# Ammonia monooxygenase and an antibody Fv: substitutions at the interface

Target, bacterial ammonia monooxygenase: MVKRVHFYPDHDFPGEGVYSVFCPGCKCDHPFRVGKSRNLPNWSFNGDMEKPTFSPSMLVNKDRPGGRCHSYVENGEIRFLSDCFHDLKGMTVELPEMDDDGDPVLNLQKGEG

Starting design, VH then VL, each numbered sequentially from its first residue: VH: EVQLVESGGGLVQPKGSLKLSCAASGFEFDNRRMNWVRQAPGKGLEWVARIVNTKGIIVTYYADSVKDRFTISRDDSQSMLYLQMNNLKTEDTAMYYCVRGRFRYWGQGTSVTVSS VL: DIQMTQSPASLSASVGETVTITCRASGNIYGMVAWFQQKQGKSPQLLVYNGPTLADGVPSRFSGSGSGTQYSLKINSLQPEDFGSYYCQHGDFGPWTFGGGTKLEIK

A model of the two together, with the target as the first chain:
Amino acid sequence: MVKRVHFYPDHDFPGEGVYSVFCPGCKCDHPFRVGKSRNLPNWSFNGDMEKPTFSPSMLVNKDRPGGRCHSYVENGEIRFLSDCFHDLKGMTVELPEMDDDGDPVLNLQKGEG
Amino acid sequence: EVQLVESGGGLVQPKGSLKLSCAASGFEFDNRRMNWVRQAPGKGLEWVARIVNTKGIIVTYYADSVKDRFTISRDDSQSMLYLQMNNLKTEDTAMYYCVRGRFRYWGQGTSVTVSS
Amino acid sequence: DIQMTQSPASLSASVGETVTITCRASGNIYGMVAWFQQKQGKSPQLLVYNGPTLADGVPSRFSGSGSGTQYSLKINSLQPEDFGSYYCQHGDFGPWTFGGGTKLEIK
Repeated sequence: MVKRVHFYPDHDFPGEGVYSVFCPGCKCDHPFRVGKSRNLPNWSFNGDMEKPTFSPSMLVNKDRPGGRCHSYVENGEIRFLSDCFHDLKGMTVELPEMDDDGDPVLNLQKGEG
Repeated sequence: EVQLVESGGGLVQPKGSLKLSCAASGFEFDNRRMNWVRQAPGKGLEWVARIVNTKGIIVTYYADSVKDRFTISRDDSQSMLYLQMNNLKTEDTAMYYCVRGRFRYWGQGTSVTVSS
Repeated sequence: DIQMTQSPASLSASVGETVTITCRASGNIYGMVAWFQQKQGKSPQLLVYNGPTLADGVPSRFSGSGSGTQYSLKINSLQPEDFGSYYCQHGDFGPWTFGGGTKLEIK
């Protein structure tokens, strides 16, 4: 079964947790917290582990010089806004698939299947 | 079966250099993030460096203790991970481990001793 | 950067006892903590990741818990093979730091 997110369940709040994707622009993981707000950043999730959609956008490293990444994750793709400070700004790319340990499988060649 | 086999350790004088290698097998090496982790004798684990290859674009990360002295690199065609260690100090004495991704798969380590 | 403060540094316990090792992160790590066991003379082995998730083959007497900045590894009913060193690690974004370790010794 193909998945593009890895789920980190919250031990203190059953049914809540963090969904992680690998951002090919930042080349690191981005966490999407799903659950009650609790004065923390929070997203809605369509429940699709293969073709995730999170709402609203993700903005990371806003205050780091040269580090801003601003994106939408929709139907298993990540769409980078033009205010990103990386080489994929303004582009839409497919999220990498995850292995069973939640590590992204990078540079996967598209084959039959 | 994932296998990671380190080599290249040994005895080296302070301010010297040494290059460690890690031969990987049992997985598609170019698809994975790789790390070096070290452990000084009788001490805890210390992450040293990470390398990520995304469609030919290499990104590297280093612990502050080794920044500007160590260089992590990879040869994906040969499934090899490397650590070039320059300007070595006695505090670099440790067992060095090759570690995949989310730190599930560890090699057996190669020993580096930096001593006069 | 996230720093991990692990306690205690050493712990003596008898077979059959229950022990708890704690790790505090310098900032919120959203459950993205891993725990490792290292037996003397061996490479570390992953036990628990994502707080509560056991790695394959790890006995159910091990459990991880916590949220925010506070995390714990609990070992119920200690067995002879559980003695060794334990490390927590923040494993999501760099630096991928380890806690200082806990040496668990047989009493």

Every structure and binding effect below is a computed estimate, and only experiments could confirm it.

## VH Asn31 to Ser, VH Thr54 to Lys, VL Pro52 to Asn

The working design is the starting one. Its VH Asn31 touches target Val105 and Leu106 and shares a backbone-to-backbone hydrogen bond with Leu106. VH Thr54 rests against target Lys27, and VL Pro52 against target His11.

Together, these substitutions in the binder are predicted to weaken binding to the target by a wide margin, so the working design stands. The model finds no reliable placement, so there are no new contacts to read. One likely problem is Lys54, which puts a positive charge beside Lys27.

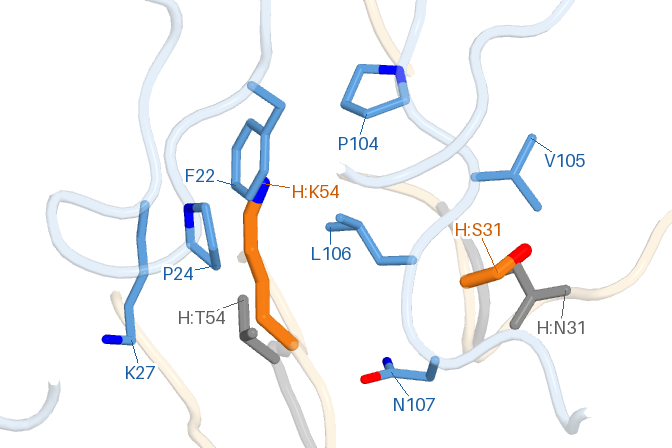
VH Thr54 to Lys and Asn31 to Ser, with the old side chains gray, the new ones orange and target residues including Lys27, Val105 and Leu106 blue; the variant is laid onto the earlier design's pose. Here and below, any dashes link polar atoms that lie close in one sampled model; the text follows the consensus of the predictions, so the two can differ.

## VH Arg104 to Glu, VL Asn50 to Arg

VH Arg104 forms a salt bridge with target Asp101. VL Asn50 hydrogen-bonds to target His6 and lies against Tyr8.

The variant with Glu104 and Arg50 is predicted to behave as a badly compromised binder, and the working design is unchanged. Its placement is too uncertain to show new contacts. Glu104 probably hurts, since it would set a negative charge facing Asp101, but the pair doesn't separate the two effects.

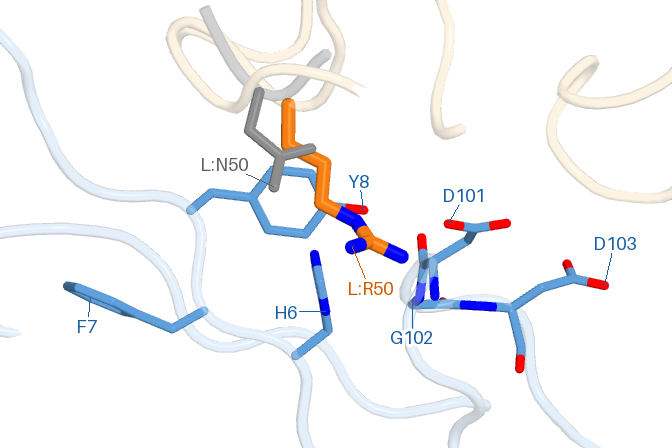
VL Asn50 to Arg near target His6, Tyr8 and Asp101, with the variant laid onto the earlier design's pose.

## VH Arg32 to Phe, VH Arg102 to Asn, VL Pro52 to Asn

VH Arg32 has a salt bridge with target Asp99. VH Arg102 has one with Asp29, hydrogen-bonds to Tyr8 and to the backbone of Gly102, and touches Gly102 and Asp103. VL Pro52 still sits against His11.

This combination likely disfavors complex formation, with a large predicted loss, and none of it is kept. The model can't place the variant with confidence. No contacts explain the result, and no single substitution can be blamed.

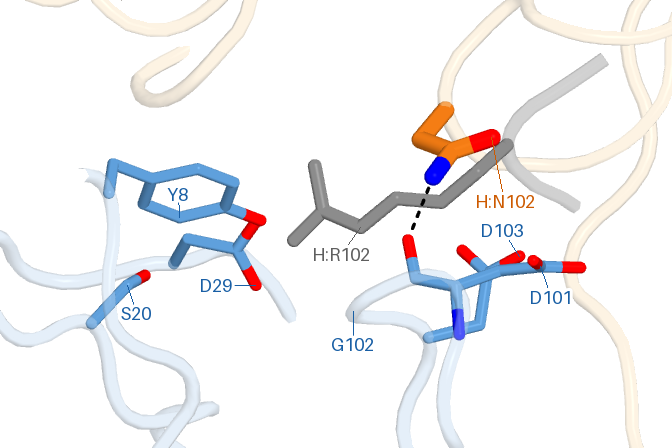
VH Arg102 to Asn near target Tyr8, Asp29, Gly102 and Asp103.

## VH Asn31 to Gly, VH Lys55 to Thr, VH Tyr105 to Gln

VH Asn31 covers target Val105 and Leu106, as before. VH Lys55 hydrogen-bonds to target Asn107 through its own backbone, and VH Tyr105 has no steady target contact.

In the binder, the three substitutions are predicted to weaken binding to the target severely. The working design carries on as it was. No dependable pose emerges, though Gly31 has no side chain to cover Val105 and Leu106, which may be part of the cost.

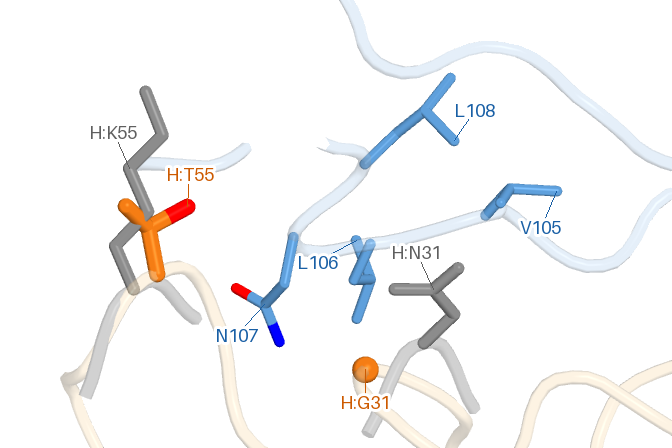
VH Asn31 to Gly and Lys55 to Thr near target Val105, Leu106 and Asn107, with the variant laid onto the earlier design's pose.

## VH Arg104 to Lys, VL Thr53 to Val

VH Arg104 holds its salt bridge to target Asp101. VL Thr53 has no steady contact with the target.

The Lys104 and Val53 variant is predicted to behave as a much poorer binder, so both substitutions are dropped. Its position against the target is unresolved. Lysine keeps the positive charge, so loss of charge can't be the reason, and the contacts offer no other.

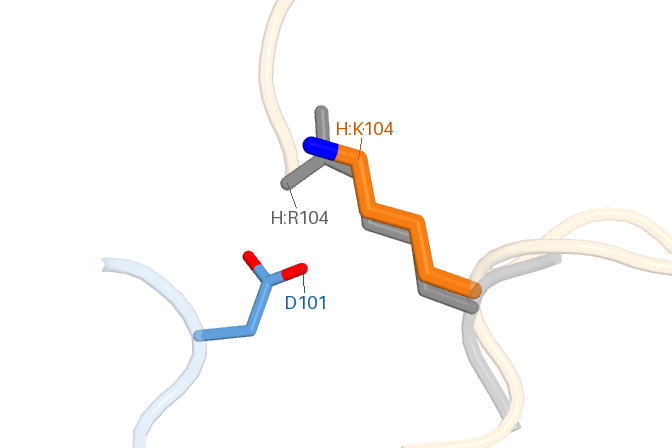
VH Arg104 to Lys near target Asp101, with the variant laid onto the earlier design's pose.

## VH Gly101 to His, VL Asp92 to Gln

VH Gly101 only grazes target Asp103. VL Asp92 sits close to target Asp29, two negative charges side by side.

The pair likely disfavors complex formation, and the predicted drop is large. The working design stays put. Gln92 would remove the clash of charges, yet the model settles on no clear pose. His101 is far bulkier than glycine and may crowd the interface.

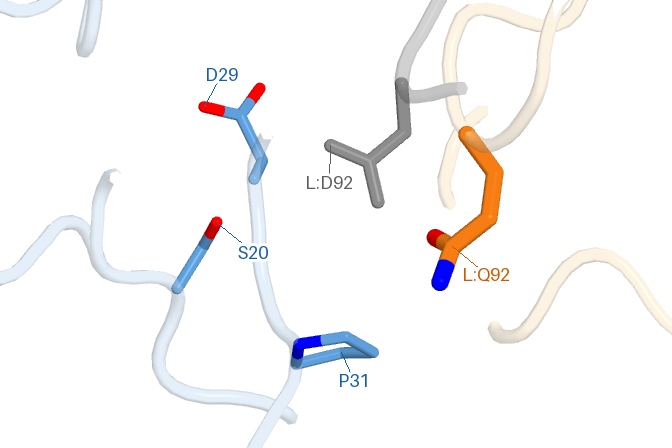
VL Asp92 to Gln near target Ser20, Asp29 and Pro31, with the variant laid onto the earlier design's pose.

## VH Asn31 to His, VH Val52 to Ala

VH Asn31 again touches target Val105 and Leu106 and shares the backbone bond with Leu106. VH Val52 comes near Phe22, Lys27 and Leu106 without firm contact.

With both substitutions in the binder, binding to the target is predicted to weaken greatly, and neither is carried forward. The variant has no trustworthy placement. Ala52 offers less nonpolar surface than valine, which might contribute, but His31 changes at the same time.

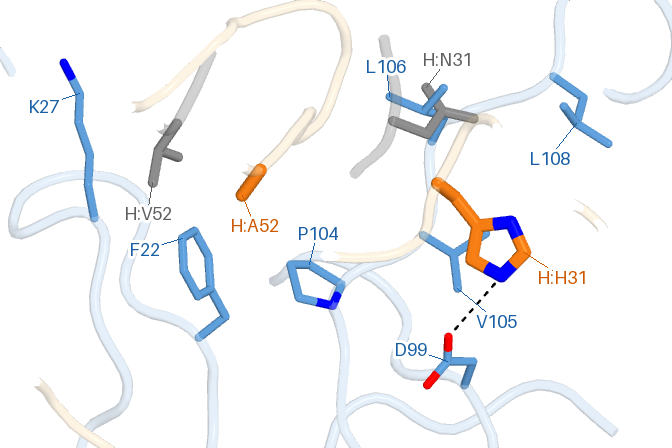
VH Asn31 to His and Val52 to Ala near target Phe22, Lys27, Val105 and Leu106.

## VH Arg32 to Asp, VH Tyr105 to Glu, VL Tyr30 to Ile

VH Arg32 is bridged to target Asp99, VH Tyr105 has no steady partner, and VL Tyr30 rests on target Val18.

This variant is predicted to behave as a heavily compromised binder. The working design remains the starting one. Where the variant would sit is unclear, but Asp32 would probably repel Asp99, turning an attraction between opposite charges into a clash of like ones.

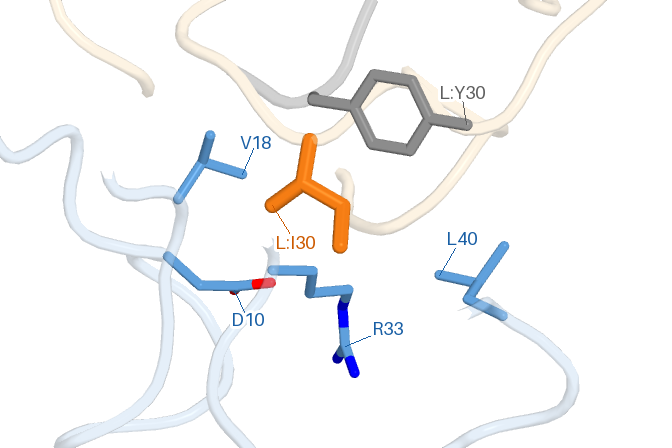
VL Tyr30 to Ile near target Asp10, Val18, Arg33 and Leu40.

## VH Arg32 to Tyr, VL Thr53 to Ala

VH Arg32 still has its salt bridge with target Asp99, and VL Thr53 still lacks a steady contact.

The pair likely favors complex formation, a plain predicted gain, so Tyr32 and Ala53 join the working design. Tyr32 gives up the salt bridge and lies against Asp103, while Ala53 comes near Pro9. VH Arg102 adds a hydrogen bond from its backbone to Asp103. In exchange, VL Tyr30 loses its firm contact with Val18 and VL Asn50 its bond to His6. A small nonpolar side chain may suit the spot by Pro9, but the two substitutions aren't separated.

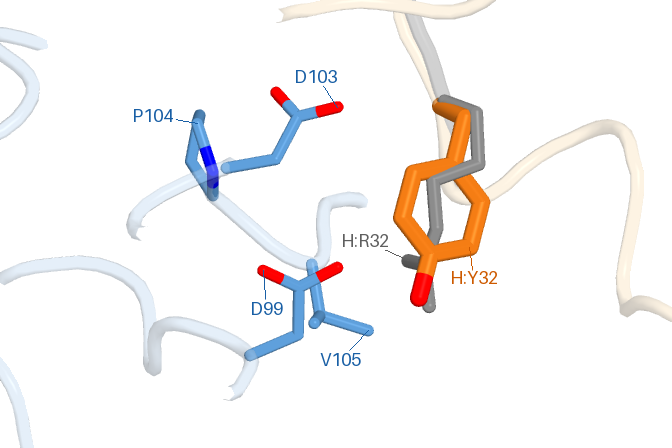
VH Arg32 to Tyr near target Asp99, Asp103, Pro104 and Val105.

## VH Arg102 to Pro, VL Tyr30 to Glu

VH Arg102 now combines its bonds to target Tyr8, Asp29 and Gly102 with the backbone bond to Asp103. VL Tyr30 only skims Val18 and Pro31.

In the binder, this pair is predicted to weaken binding to the target clearly, and the working design keeps Arg102 and Tyr30. Pro102 retains only a contact with Asp103, and Glu30 finds no steady partner. VH Asn31 gains side-chain hydrogen bonds to the backbones of Asn107 and Leu108, without rescuing the design. Loss of the backbone bond to Asp103 may be part of the cost.

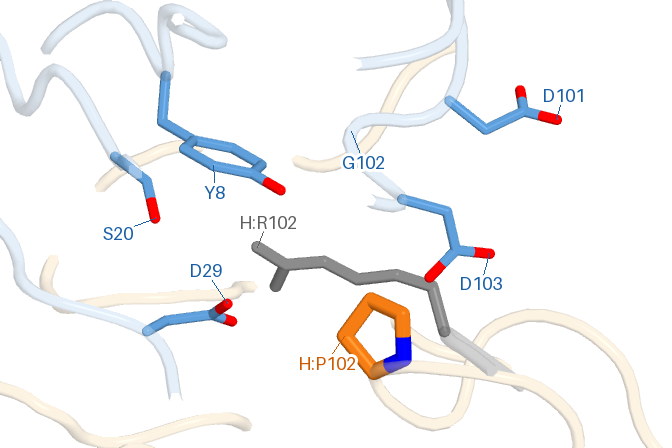
VH Arg102 to Pro near target Tyr8, Asp29, Gly102 and Asp103.

## VH Tyr32 to Asn, VH Val59 to Ile

VH Tyr32 lies against target Asp103, and VH Val59 against target Lys27.

The Asn32 and Ile59 variant is predicted to behave as a far weaker binder, so Tyr32 and Val59 stay. The model offers no firm pose. Asparagine lacks tyrosine's aromatic ring and may cover Asp103 less well, though Ile59 could share the blame.

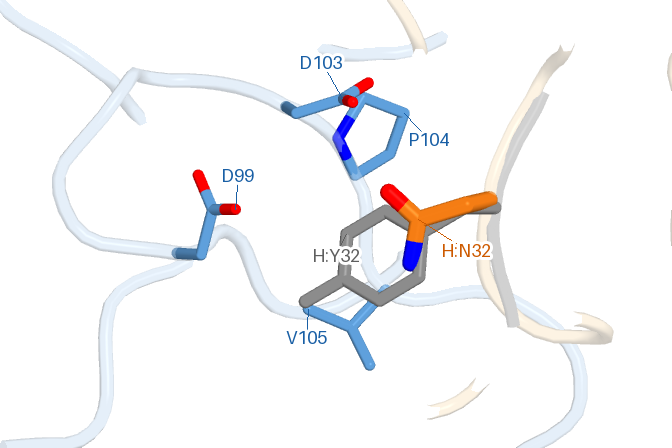
VH Tyr32 to Asn near target Asp99, Asp103 and Pro104, with the variant laid onto the earlier design's pose.

## VH Asp30 to Ser, VH Thr54 to Ile, VH Arg102 to Asn

VH Asp30 hydrogen-bonds to target Asn107 through its backbone. VH Thr54 rests on Lys27, and VH Arg102 has the contacts described above with Tyr8, Asp29, Gly102 and Asp103.

The three together likely favor complex formation, again a plain predicted gain, and all enter the working design. The whole pose shifts. Ser30 keeps the backbone bond, Ile54 reaches Phe22 as well as Lys27, and Asn102 keeps its backbone bond and contact with Asp103 but loses the rest. VH Arg100 gains salt bridges with Asp101 and Asp103, and VH Tyr32 now also touches Asp99. Ile54 probably helps by adding nonpolar contact with Phe22, but no substitution is tested alone.

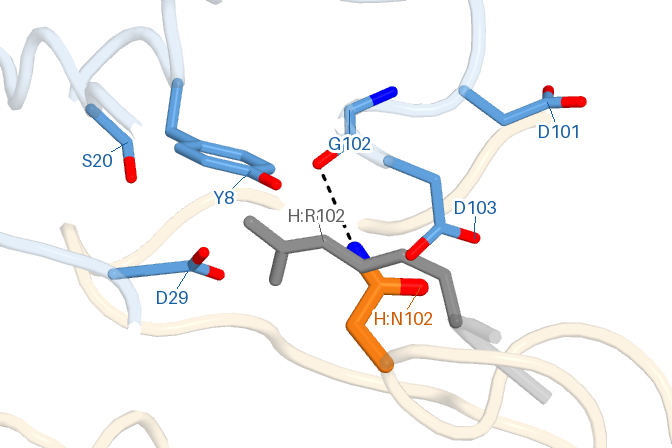
VH Arg102 to Asn near target Tyr8, Asp29, Gly102 and Asp103.

## VH Asn31 to Ser, VH Arg33 to Gln

VH Asn31 touches target Val105 and shares the backbone bond with Leu106. VH Arg33 has salt bridges with Asp29 and Asp103 and lies against Pro104.

With these substitutions in the binder, binding to the target is predicted to weaken sharply, and the working design holds. Ser31 keeps both of Asn31's contacts. Gln33 loses both salt bridges and leans on Phe22 instead, while VL Gly51 and Pro52 lose backbone bonds to Arg33 and His11. The likeliest cause is the missing positive charge at position 33.

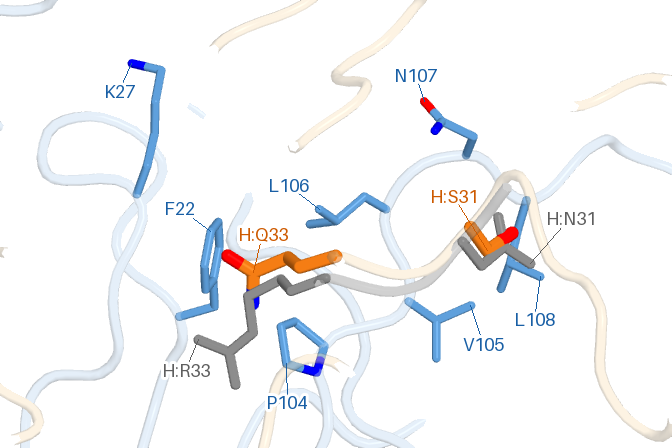
VH Asn31 to Ser and Arg33 to Gln near target Phe22, Pro104, Val105 and Leu106.

## VH Asn31 to Leu, VL Tyr49 to His, VL Gly94 to Gln

VH Asn31 has the same two contacts. VL Tyr49 rests on target Tyr8, and VL Gly94 hydrogen-bonds to Arg64 through its backbone.

This triple variant is predicted to behave as a severely compromised binder, and nothing is carried forward. Leu31 spreads over Val105, Leu106, Asn107 and Leu108 and keeps the backbone bond. His49, however, leaves Tyr8, and Gln94 loses Arg64. Those VL losses may outweigh the extra nonpolar contact.

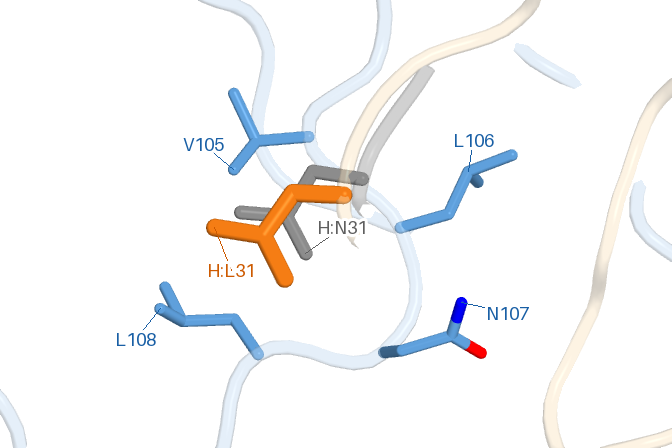
VH Asn31 to Leu near target Val105, Leu106, Asn107 and Leu108.

## VH Lys55 to Asn, VL Gly31 to Tyr, VL Pro52 to Asp

VH Lys55 bonds to target Asn107 through its backbone, and VL Gly31 only brushes Leu40. VL Pro52 shares a backbone-to-backbone bond with His11 and touches Arg38.

The combination likely disfavors complex formation, with a large predicted loss, so the working design is unchanged. Asn55 keeps its bond, Tyr31 covers Leu40 and Pro41, and Asp52 forms salt bridges with Arg33 and Arg38. But the pose shifts, and VH Arg100 and Arg104 lose their salt bridges with Asp99 and Asp101. Asp52 also sits near Asp10, where like charges may repel.

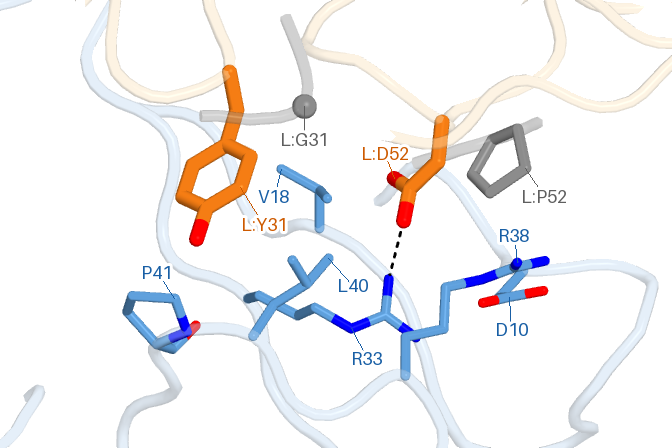
VL Pro52 to Asp and Gly31 to Tyr near target Asp10, Arg33, Arg38 and Leu40.

## VL Gly31 to Tyr, VL Pro52 to Asp

This step repeats the two VL substitutions but leaves VH Lys55 alone. The old residues have the contacts just described.

In the binder, the pair is predicted to weaken binding to the target, plainly but less than the triple did. Neither is kept. Tyr31 touches Tyr8 and hydrogen-bonds to Asp10 and Arg38, yet Asp52 merely skims Pro9 and His11. The lost backbone bond to His11 may matter. Comparison with the previous step suggests that Lys55 to Asn adds a cost of its own.

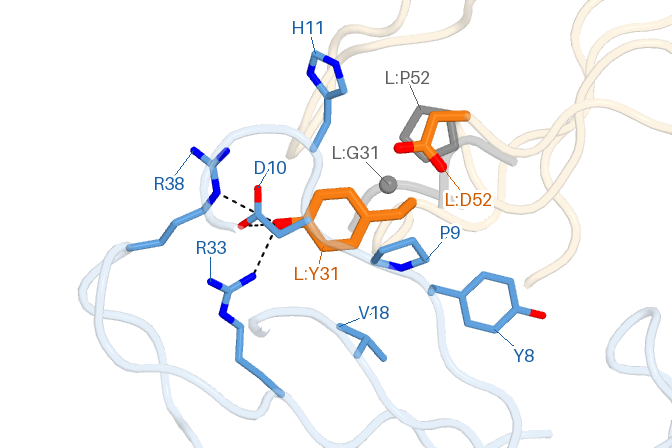
VL Pro52 to Asp and Gly31 to Tyr near target Tyr8, Asp10, His11 and Arg38, with the old binder laid onto the new pose.

## VH Lys55 to Asn, VL Gly31 to Tyr

Here VL Pro52 stays, while VH Lys55 and VL Gly31 change from the same starting contacts.

The variant is predicted to behave as a much weaker binder, and the working design is retained. Asn55 keeps the backbone bond to Asn107 and Tyr31 rests on Leu40, but VL Gly51 and Pro52 lose their backbone bonds to Arg33 and His11. Nothing in Asn55's own contacts explains the loss.

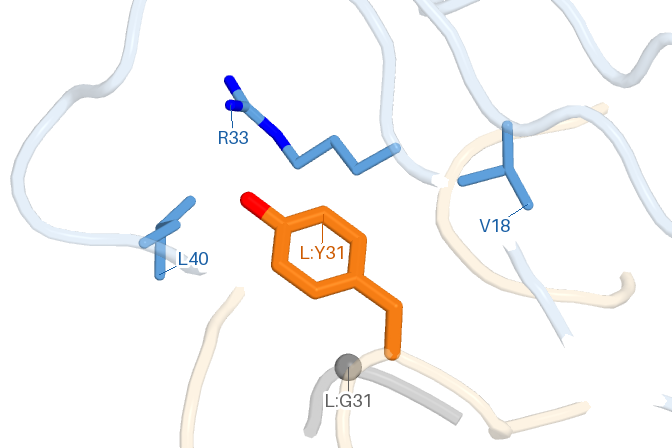
VL Gly31 to Tyr near target Val18, Arg33 and Leu40.

## The overall best design

The best design carries VH Asp30 to Ser, Arg32 to Tyr, Thr54 to Ile and Arg102 to Asn, with VL Thr53 to Ala. Its predicted improvement over the start is large.

Best design, VH then VL: VH: EVQLVESGGGLVQPKGSLKLSCAASGFEFSNYRMNWVRQAPGKGLEWVARIVNIKGIIVTYYADSVKDRFTISRDDSQSMLYLQMNNLKTEDTAMYYCVRGNFRYWGQGTSVTVSS VL: DIQMTQSPASLSASVGETVTITCRASGNIYGMVAWFQQKQGKSPQLLVYNGPALADGVPSRFSGSGSGTQYSLKINSLQPEDFGSYYCQHGDFGPWTFGGGTKLEIK

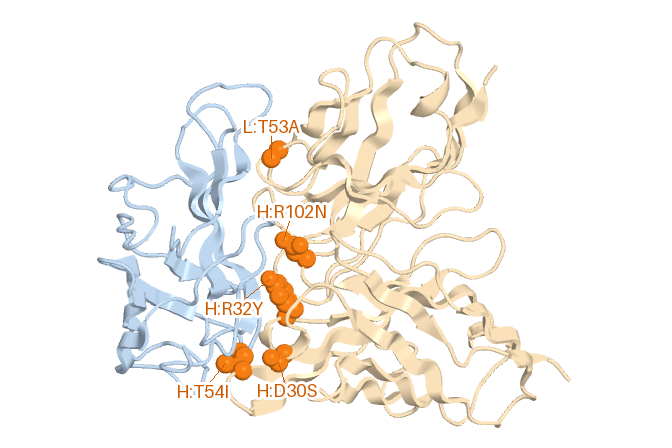
The whole complex, with the target pale blue, the binder pale orange and the side chains that differ from the start shown as orange spheres.

## What this target wants from a binder

The predictions favor positive charge opposite the target's aspartates. VH Arg33 pairs with Asp29 and Asp103, Arg100 with Asp99, Asp101 and Asp103, and Arg104 with Asp101. Avoid negative side chains there. Even lysine at 104 fares badly, though alongside another change.

Not every position there needs charge. Tyrosine at VH 32 and asparagine at VH 102 both belong to the best design, the latter keeping its backbone bond to Asp103.

At VH 54, beside Phe22 and Lys27, the predictions favor nonpolar isoleucine, and lysine is a poor bet. Keep VH Asn31 by Val105 and Leu106: Ser, Gly, His and Leu all appear only in losing combinations, so its exact role is unproven. Keep VH Lys55 too, although its listed contact doesn't show why.

On VL, small Ala53 suits Tyr8 and Pro9, and Pro52 is worth keeping for its backbone bond to His11. Gly31, Tyr49 and Gly94 are also safer left alone, with the caution that none was changed by itself.